Scientist: The target is the bacterial Doc toxin (death on curing protein): MKIHWSVIAEDDLDAIYDYIAQDQPKNAERFTDKLVDSVEPLQDNPYMGRPVPEAEDRNDVRELIQQGYRILYLVQAEREQIQILTIFHGSLNLAGFPTKPWEV

The starting nanobody is: EVQLVESGGGVVQPGRSLRLSCAASGFTVSVSIMHWVRQAPGKGLEWIGNIFLRGYLNYNPSLKSLVTISRDDSTNTLYLQMNSLRAEDTAIYYCARQDFESDELAYWGKGTLVTVSS

Folding the sequences together gives this model.
């Protein structure tokens, strides 16, 4: 399956980079590179991530946990595509979002 | 170099509203995870909420209807709006910056005292 990064997920990566780079510019690149690299196995293993607990009935909404961050993705099997929806710190309460990432 | 200065505390009557400010220097609030925490006299710390990267908000469920967190990127300032204040809201209010490496609240201001009293 092809991996497609949403605009939201790209903006999330940039924000994470900037957050780290304020104090540790070299670590910012290393940390965000690991986040990007962690999704590559999804091409051959779309369901290797766990179901997102907040998306109770959606088996197509999955996540990877990487370095304390949640990487949410959608398996679009009919399109042979995986869409990276968003990346955020694991302490963020997803239930409080006005619009869930998979509802766009 | 990192500094956080809270202001806007004072004595206020029950039922009134109050907005606290947290002026930050040495870092950029808009690309940081920032928190509000309070400590009532003789009690432990109570987490109020935070503002996450790109502006996402989390609140303590028990305070969610009473508080609003916001920021002004042009002045590098975090805000806490509190409504319908009660005597039990009397506390020292702190802003804090979450540390990337530890995920702990590593940088704190001195706090601002809010006293809700007639």
């Amino acid at each position: 399956m092809k991996i497609h990064w949403s605009v939201i997920a790209e903006d999330d990566l940039d924000a994470i980079y900037d957050y780290i780079a304020q104090d540790q510019p070299k670590n910012a690149e290393r940390f965000t590179d690991k986040l990007v690299d962690s999704v590559e196995p999804l091409q051959d293993n779309p369901y290797m991530g766990r179901p997102v607990p907040e998306a109770e009935d959606r088996n197509d909404v999955r996540e990877l946990i990487q370095q304390g961050y949640r990487i949410l993705y959608l398996v679009q099997a009919e399109r042979e595509q995986i869409q990276i929806l968003t990346i955020f710190h694991g302490s963020l309460n997803l239930a409080g979002f006005p619009t869930k990432p998979w509802e766009v | 170099e990192v500094q956080l200065v809270e202001s806007g505390g004072g004595v206020v009557q029950p039922g009134r509203s109050l907005r606290l400010s947290c002026a930050a220097s040495g870092f950029t609030v808009s690309v940081s995870i920032m928190h509000w925490v309070r400590q009532a006299p003789g009690k432990g710390l109570e987490w109020i909420g935070n503002i996450f990267l790109r502006g996402y908000l989390n609140y303590n469920p028990s305070l969610k209807s009473l508080v609003t967190i916001s920021r002004d990127d042009s002045t590098n300032t975090l805000y806490l709006q509190m409504n319908s204040l009660r005597a039990e809201d009397t506390a020292i209010y702190y802003c804090a910056r979450q540390d990337f490496e530890s995920d702990e609240l590593a940088y704190w201001g001195k706090g601002t005292l809010v006293t809700v009293s007639s």

Colleague: Every structure and outcome here is a computed view of the interface, and none is a laboratory measurement.

Scientist: Numbering sequentially along each chain, what does the binder mutation E101F do?

Colleague: The modelled interaction gets stronger, and this becomes the template, the design that new mutations build on. In CDR3, the glutamate touches and hydrogen-bonds to target Q24. Phenylalanine gives up that bond but lies against target I20, Q24, N27 and F31. This partly hydrophobic patch probably suits a ring better than a charge.

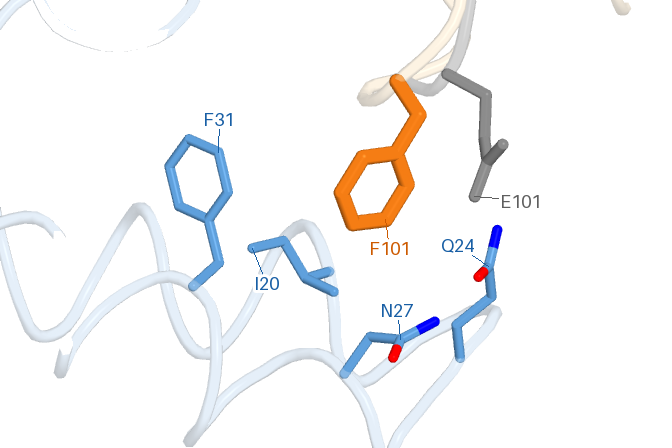
E101F with target I20, Q24, N27 and F31, showing the old side chain in gray, the new one in orange and target residues in blue. The close-ups each come from a single predicted structure, whose polar contacts are dashed; the description keeps to bonds found in a majority of the models.

Scientist: What about L57V and N58Q in CDR2?

Colleague: They are predicted to improve binding, and both join the template. Binder L57 only grazes target F97, and valine makes no lasting contact. Glutamine at 58 keeps the hydrogen bonds to the backbone of target S91 and N93, while its packing moves from N93 to L92. Its extra reach may help, but either mutation could be responsible.

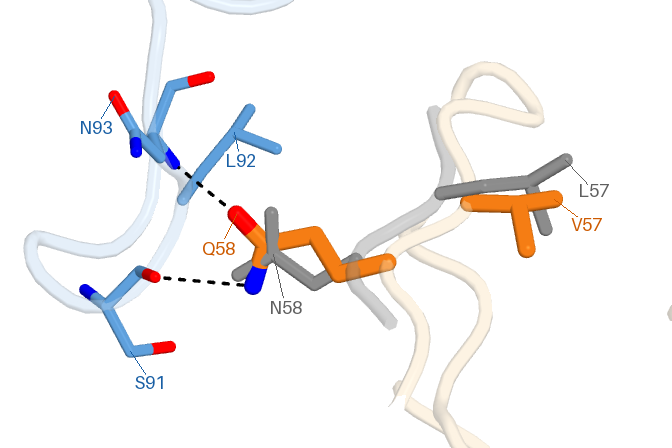
N58Q and L57V with target S91, L92 and N93.

Scientist: And S32A in CDR1 with S102N in CDR3?

Colleague: The modelled interaction gets much weaker, so the template stays. Alanine still rests on target Y19 but lacks the hydroxyl that bonds to target Q22. Binder position 102 has no stable contact before or after. The lost bond is the visible difference, though this pair cannot establish it as the cause.

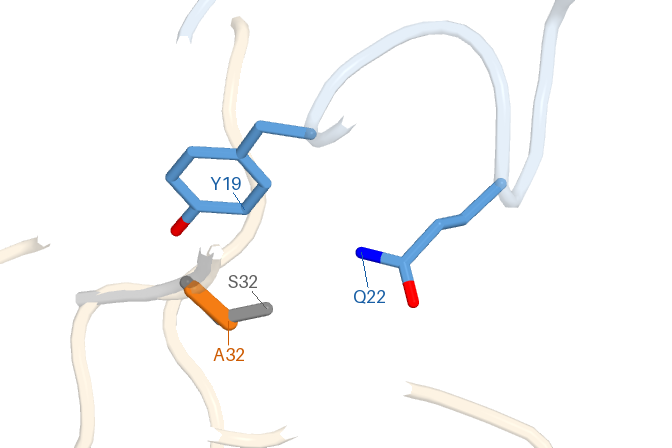
S32A with target Y19 and Q22.

Scientist: Suppose S32A and S102N come with Q58Y.

Colleague: That is predicted to impair binding severely. The nanobody has no reliable placement on the target, so there are no new contacts to interpret.

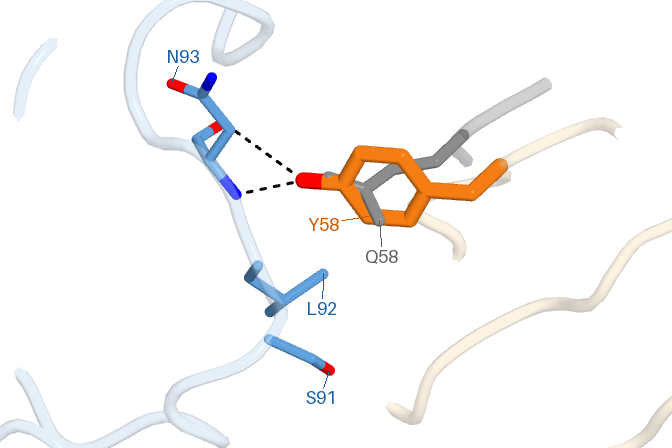
Q58Y with target S91, L92 and N93.

Scientist: How does S32G fare with F100Y in CDR3?

Colleague: The modelled interaction becomes far weaker. Glycine loses the bond to target Q22 and hardly reaches Y19. In the template, binder F100 nestles among target I16, Y19, I20, F31 and Y69. Tyrosine keeps Y19 and I20, adding contact with target D23 and a backbone hydrogen bond to Y69, but leaves I16 and F31. Its hydroxyl may fit poorly there, or glycine may loosen CDR1.

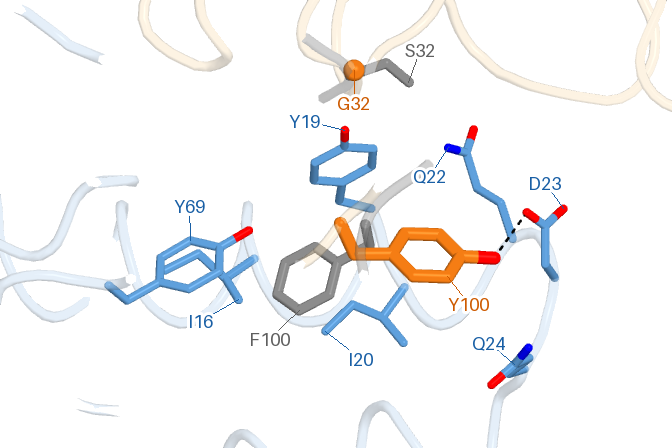
F100Y and S32G with target I16, Y19, I20, Q22, D23 and Y69.

Scientist: What does Q58Y do alone?

Colleague: By itself it is predicted to impair binding greatly. Tyrosine lies against target L92 and N93 and keeps the bond to the N93 backbone, but the bond to S91 disappears. I infer that this stretch of target backbone prefers a slim amide, able to donate and accept hydrogen bonds, to a bulky ring.

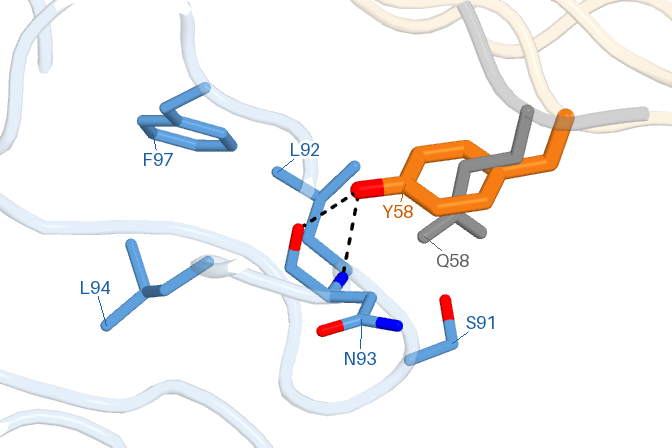
Q58Y with target S91, L92, N93, L94 and F97.

Scientist: And F100R?

Colleague: The modelled interaction weakens sharply, and no dependable bound arrangement emerges. The template's phenylalanine sits among aliphatic and aromatic target side chains, so the likely problem is the cost of burying a charge there.

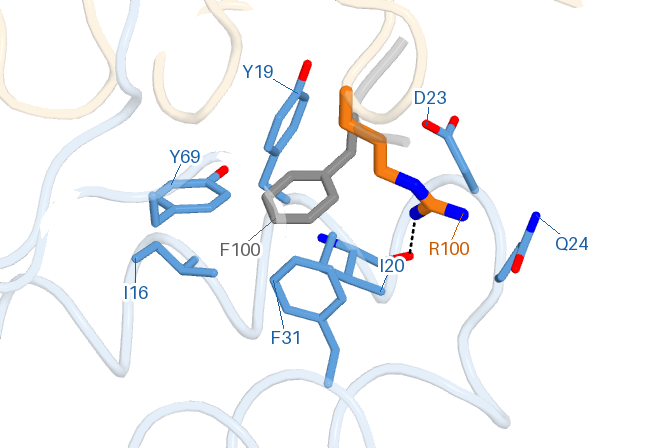
F100R with target I16, Y19, I20, F31 and Y69.

Scientist: What happens with R97Q and F100M, both in CDR3?

Colleague: Together they are predicted to impair binding heavily. Binder R97 forms a salt bridge with target D23, whereas neutral glutamine merely brushes target Y19 and Q22. Methionine keeps most of the phenylalanine's neighbours but misses target I16, and the backbone bond from binder I33 to target Y19 also goes. Both the lost charge pair and the reduced packing could contribute.

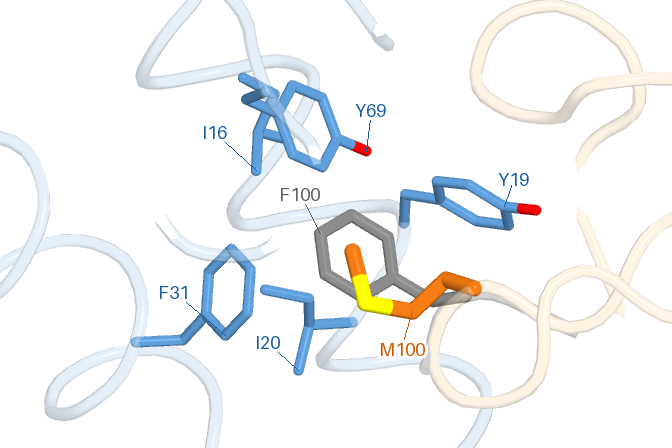
F100M with target I16, Y19, I20, F31 and Y69.

Scientist: How about L53V in CDR2 with F101L?

Colleague: This round makes the modelled interaction much weaker. Binder L53 touches target A15, I16 and Y19, while the shorter valine scarcely reaches A15. Leucine at 101 has no steady hold on the patch that the ring covers. Hydrophobic character without enough reach seems insufficient, though the two effects cannot be separated.

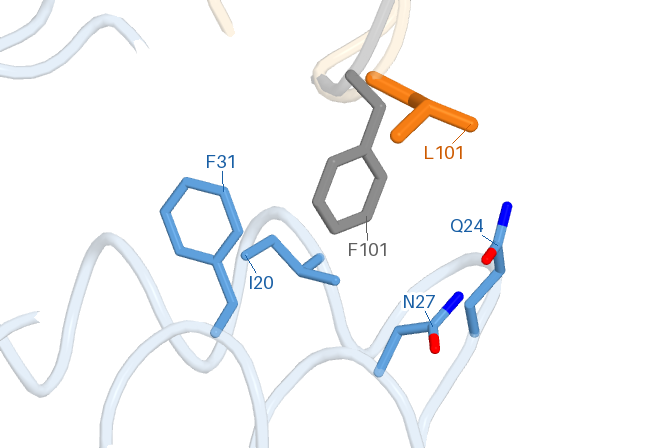
F101L with target I20, Q24, N27 and F31.

Scientist: What does F52Y do in CDR2?

Colleague: It is predicted to impair binding substantially. Tyrosine keeps the contacts with target H89 and L92, and adds F88 and a bond to the H89 backbone. Elsewhere, however, binder I33 loses its bond to target Y19 and its contact with H89, and binder Q58 loses its bond to target S91. Accommodating the hydroxyl may shift the nanobody, so a local gain costs more elsewhere.

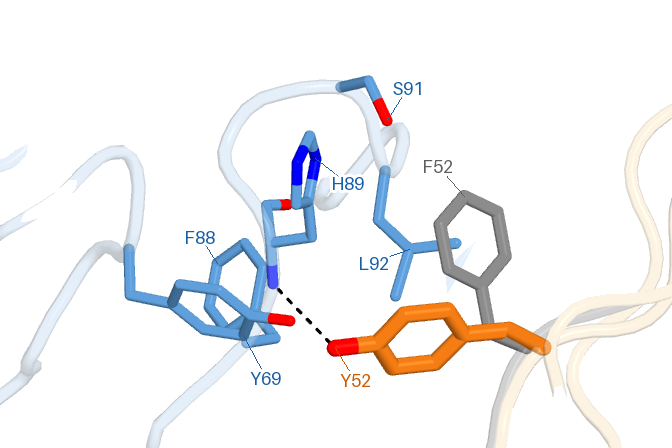
F52Y with target Y69, F88, H89, S91 and L92.

Scientist: And I33M in CDR1, combined with F52N and L53Y?

Colleague: The modelled interaction gets far weaker, with no trustworthy placement. The original hydrophobic residues together touch target A15, I16, Y19, H89 and L92. Changing their shapes and polarity at once may spoil that fit, but no single mutation can be blamed.

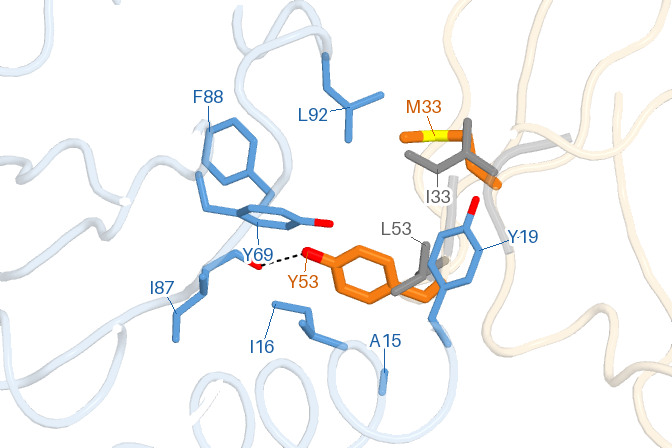
L53Y and I33M with target A15, I16, Y19 and L92.

Scientist: What about F52W with Y56T, also in CDR2?

Colleague: That pair is predicted to impair binding markedly. Tryptophan still meets target H89 and L92, but threonine only skims target L92 and F97, where binder Y56 rests its ring. Binder I33 again loses its bond to target Y19 and its contact with H89. Extra bulk at 52, the missing ring at 56, or both may be responsible.

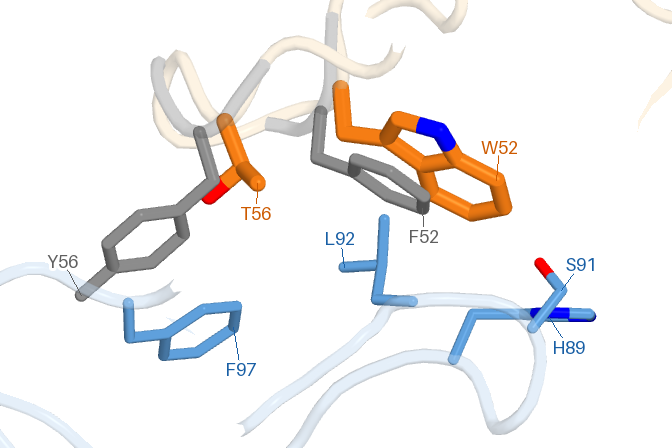
F52W and Y56T with target H89, S91, L92 and F97.

Scientist: How do R97K and Q98T fare in CDR3?

Colleague: The modelled interaction is much weaker, and the bound arrangement is too uncertain to read. In the template, binder R97 pairs with target D23, and the backbone of binder Q98 bonds to target Y19. Lysine keeps the charge with a different geometry, and branched threonine could alter the loop, but these are conjectures.

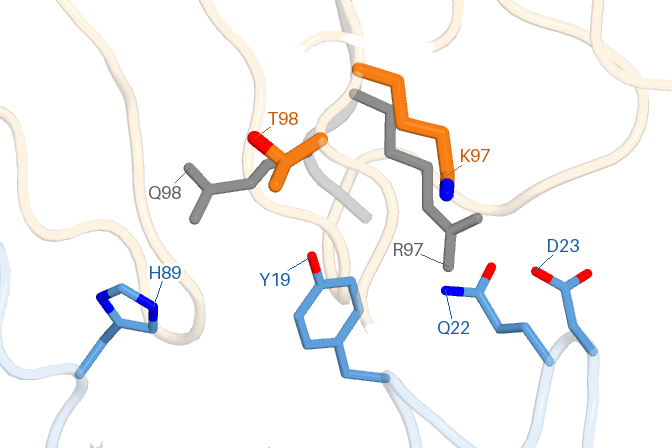
R97K and Q98T with target Y19, Q22, D23 and H89.

Scientist: And S32V with R97Y?

Colleague: They are predicted to impair binding severely, again without a reliable placement. Tyrosine cannot form the salt bridge to target D23, and valine might crowd target Y19. The template still carries only E101F, L57V and N58Q.

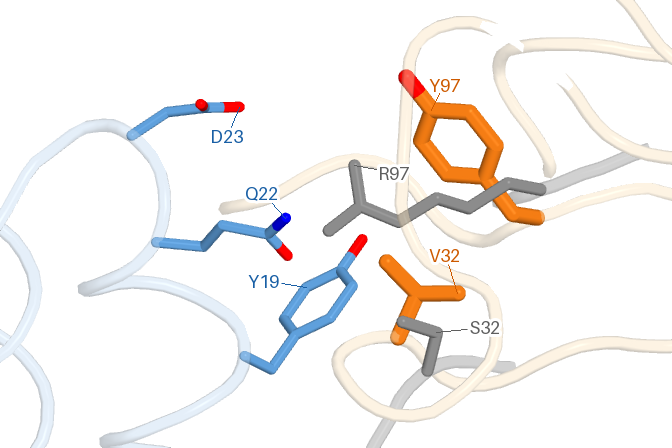
R97Y and S32V with target Y19, Q22 and D23.

Scientist: What about S32A with G55N in CDR2 and D103A in CDR3?

Colleague: The modelled interaction gets stronger, and all three enter the template. Binder A32 stays on target Y19 without the Q22 bond, and binder N55 makes no lasting contact. Binder A103 trades a hydrogen bond to target H89 for a faint touch on H89 and S91. Binder I33 and F52 leave target H89 and gain L92 and F97 respectively, while binder V31 gains target Y19 and binder L53 loses it.

This repacking may help, but the contacts do not single out a cause. Since S32A also appears in rounds with much weaker predicted binding, the bond from binder S32 to target Q22 seems dispensable, at least in this company.

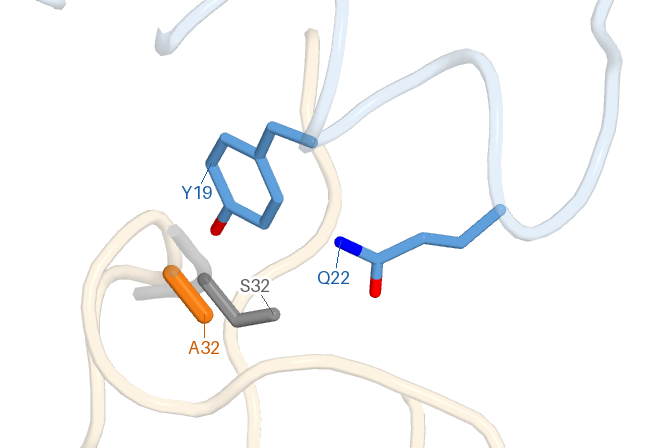
S32A with target Y19 and Q22.

Scientist: And L53P, Q98E and F101E together?

Colleague: They are predicted to impair binding greatly, leaving no credible bound arrangement. In the current template, binder L53 touches target D12 and A15, binder Q98 bonds to target Y19 and S91, and binder F101 lies against target I20, F31, Q67 and Y69. Proline may distort CDR2, and the glutamates bring charge toward a largely hydrophobic surface.

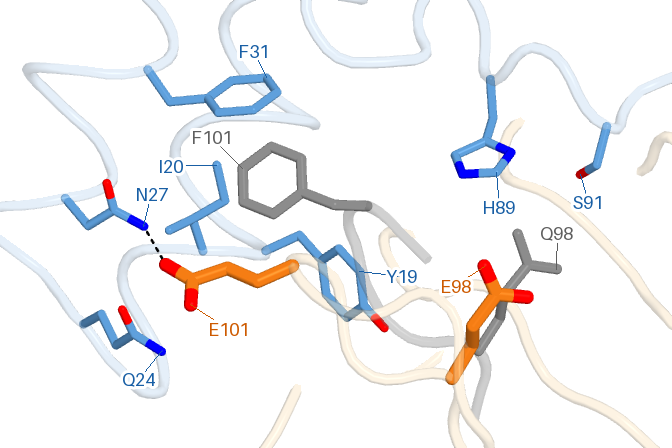
F101E and Q98E with target Y19, I20, F31, H89 and S91.

Scientist: Which design comes out best overall?

Colleague: The one carrying S32A, G55N, L57V, N58Q, F101 in place of E101, and D103A. Its modelled interaction is far stronger than the starting design's, and its interface is predicted with confidence. Its sequence is: EVQLVESGGGVVQPGRSLRLSCAASGFTVSVAIMHWVRQAPGKGLEWIGNIFLRNYVQYNPSLKSLVTISRDDSTNTLYLQMNSLRAEDTAIYYCARQDFFSAELAYWGKGTLVTVSS

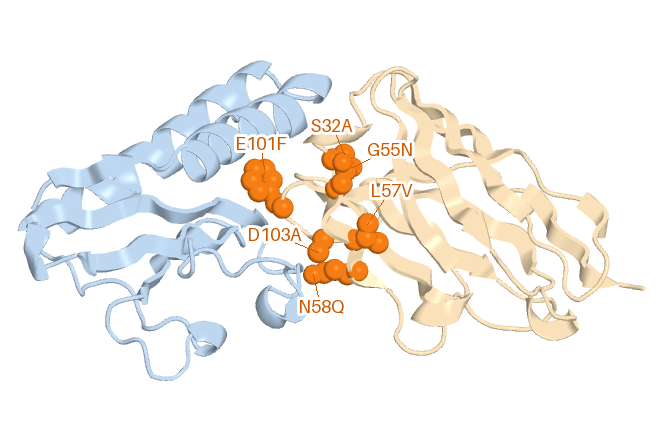
The final complex, with the target in pale blue, the binder in pale orange and side chains that differ from the start as orange spheres.

Scientist: So what does this target want from a binder?

Colleague: The predictions favor phenylalanines at binder positions 100 and 101, together covering target Y19, I20, F31 and Y69. They also favor phenylalanine at binder 52, against target L92 and F97, and an amide at binder 58, bonding to the target backbone around N93.

With less certainty, because those mutations come in groups, they favor keeping binder R97 for its salt bridge to target D23, binder Y56 against target F97, and binder L53 against target A15. The same goes for binder I33 and Q98, whose backbones bond to target Y19, and for a small serine or alanine at binder 32. Binder R54 pairs with target D12 but is never varied.

The predictions argue against charge at binder 100 or 101, tyrosine at 52 or 58, and probably smaller side chains at 53, 56 or 101. A new hydrogen bond is best judged alongside what the rest of the interface loses to make room for it.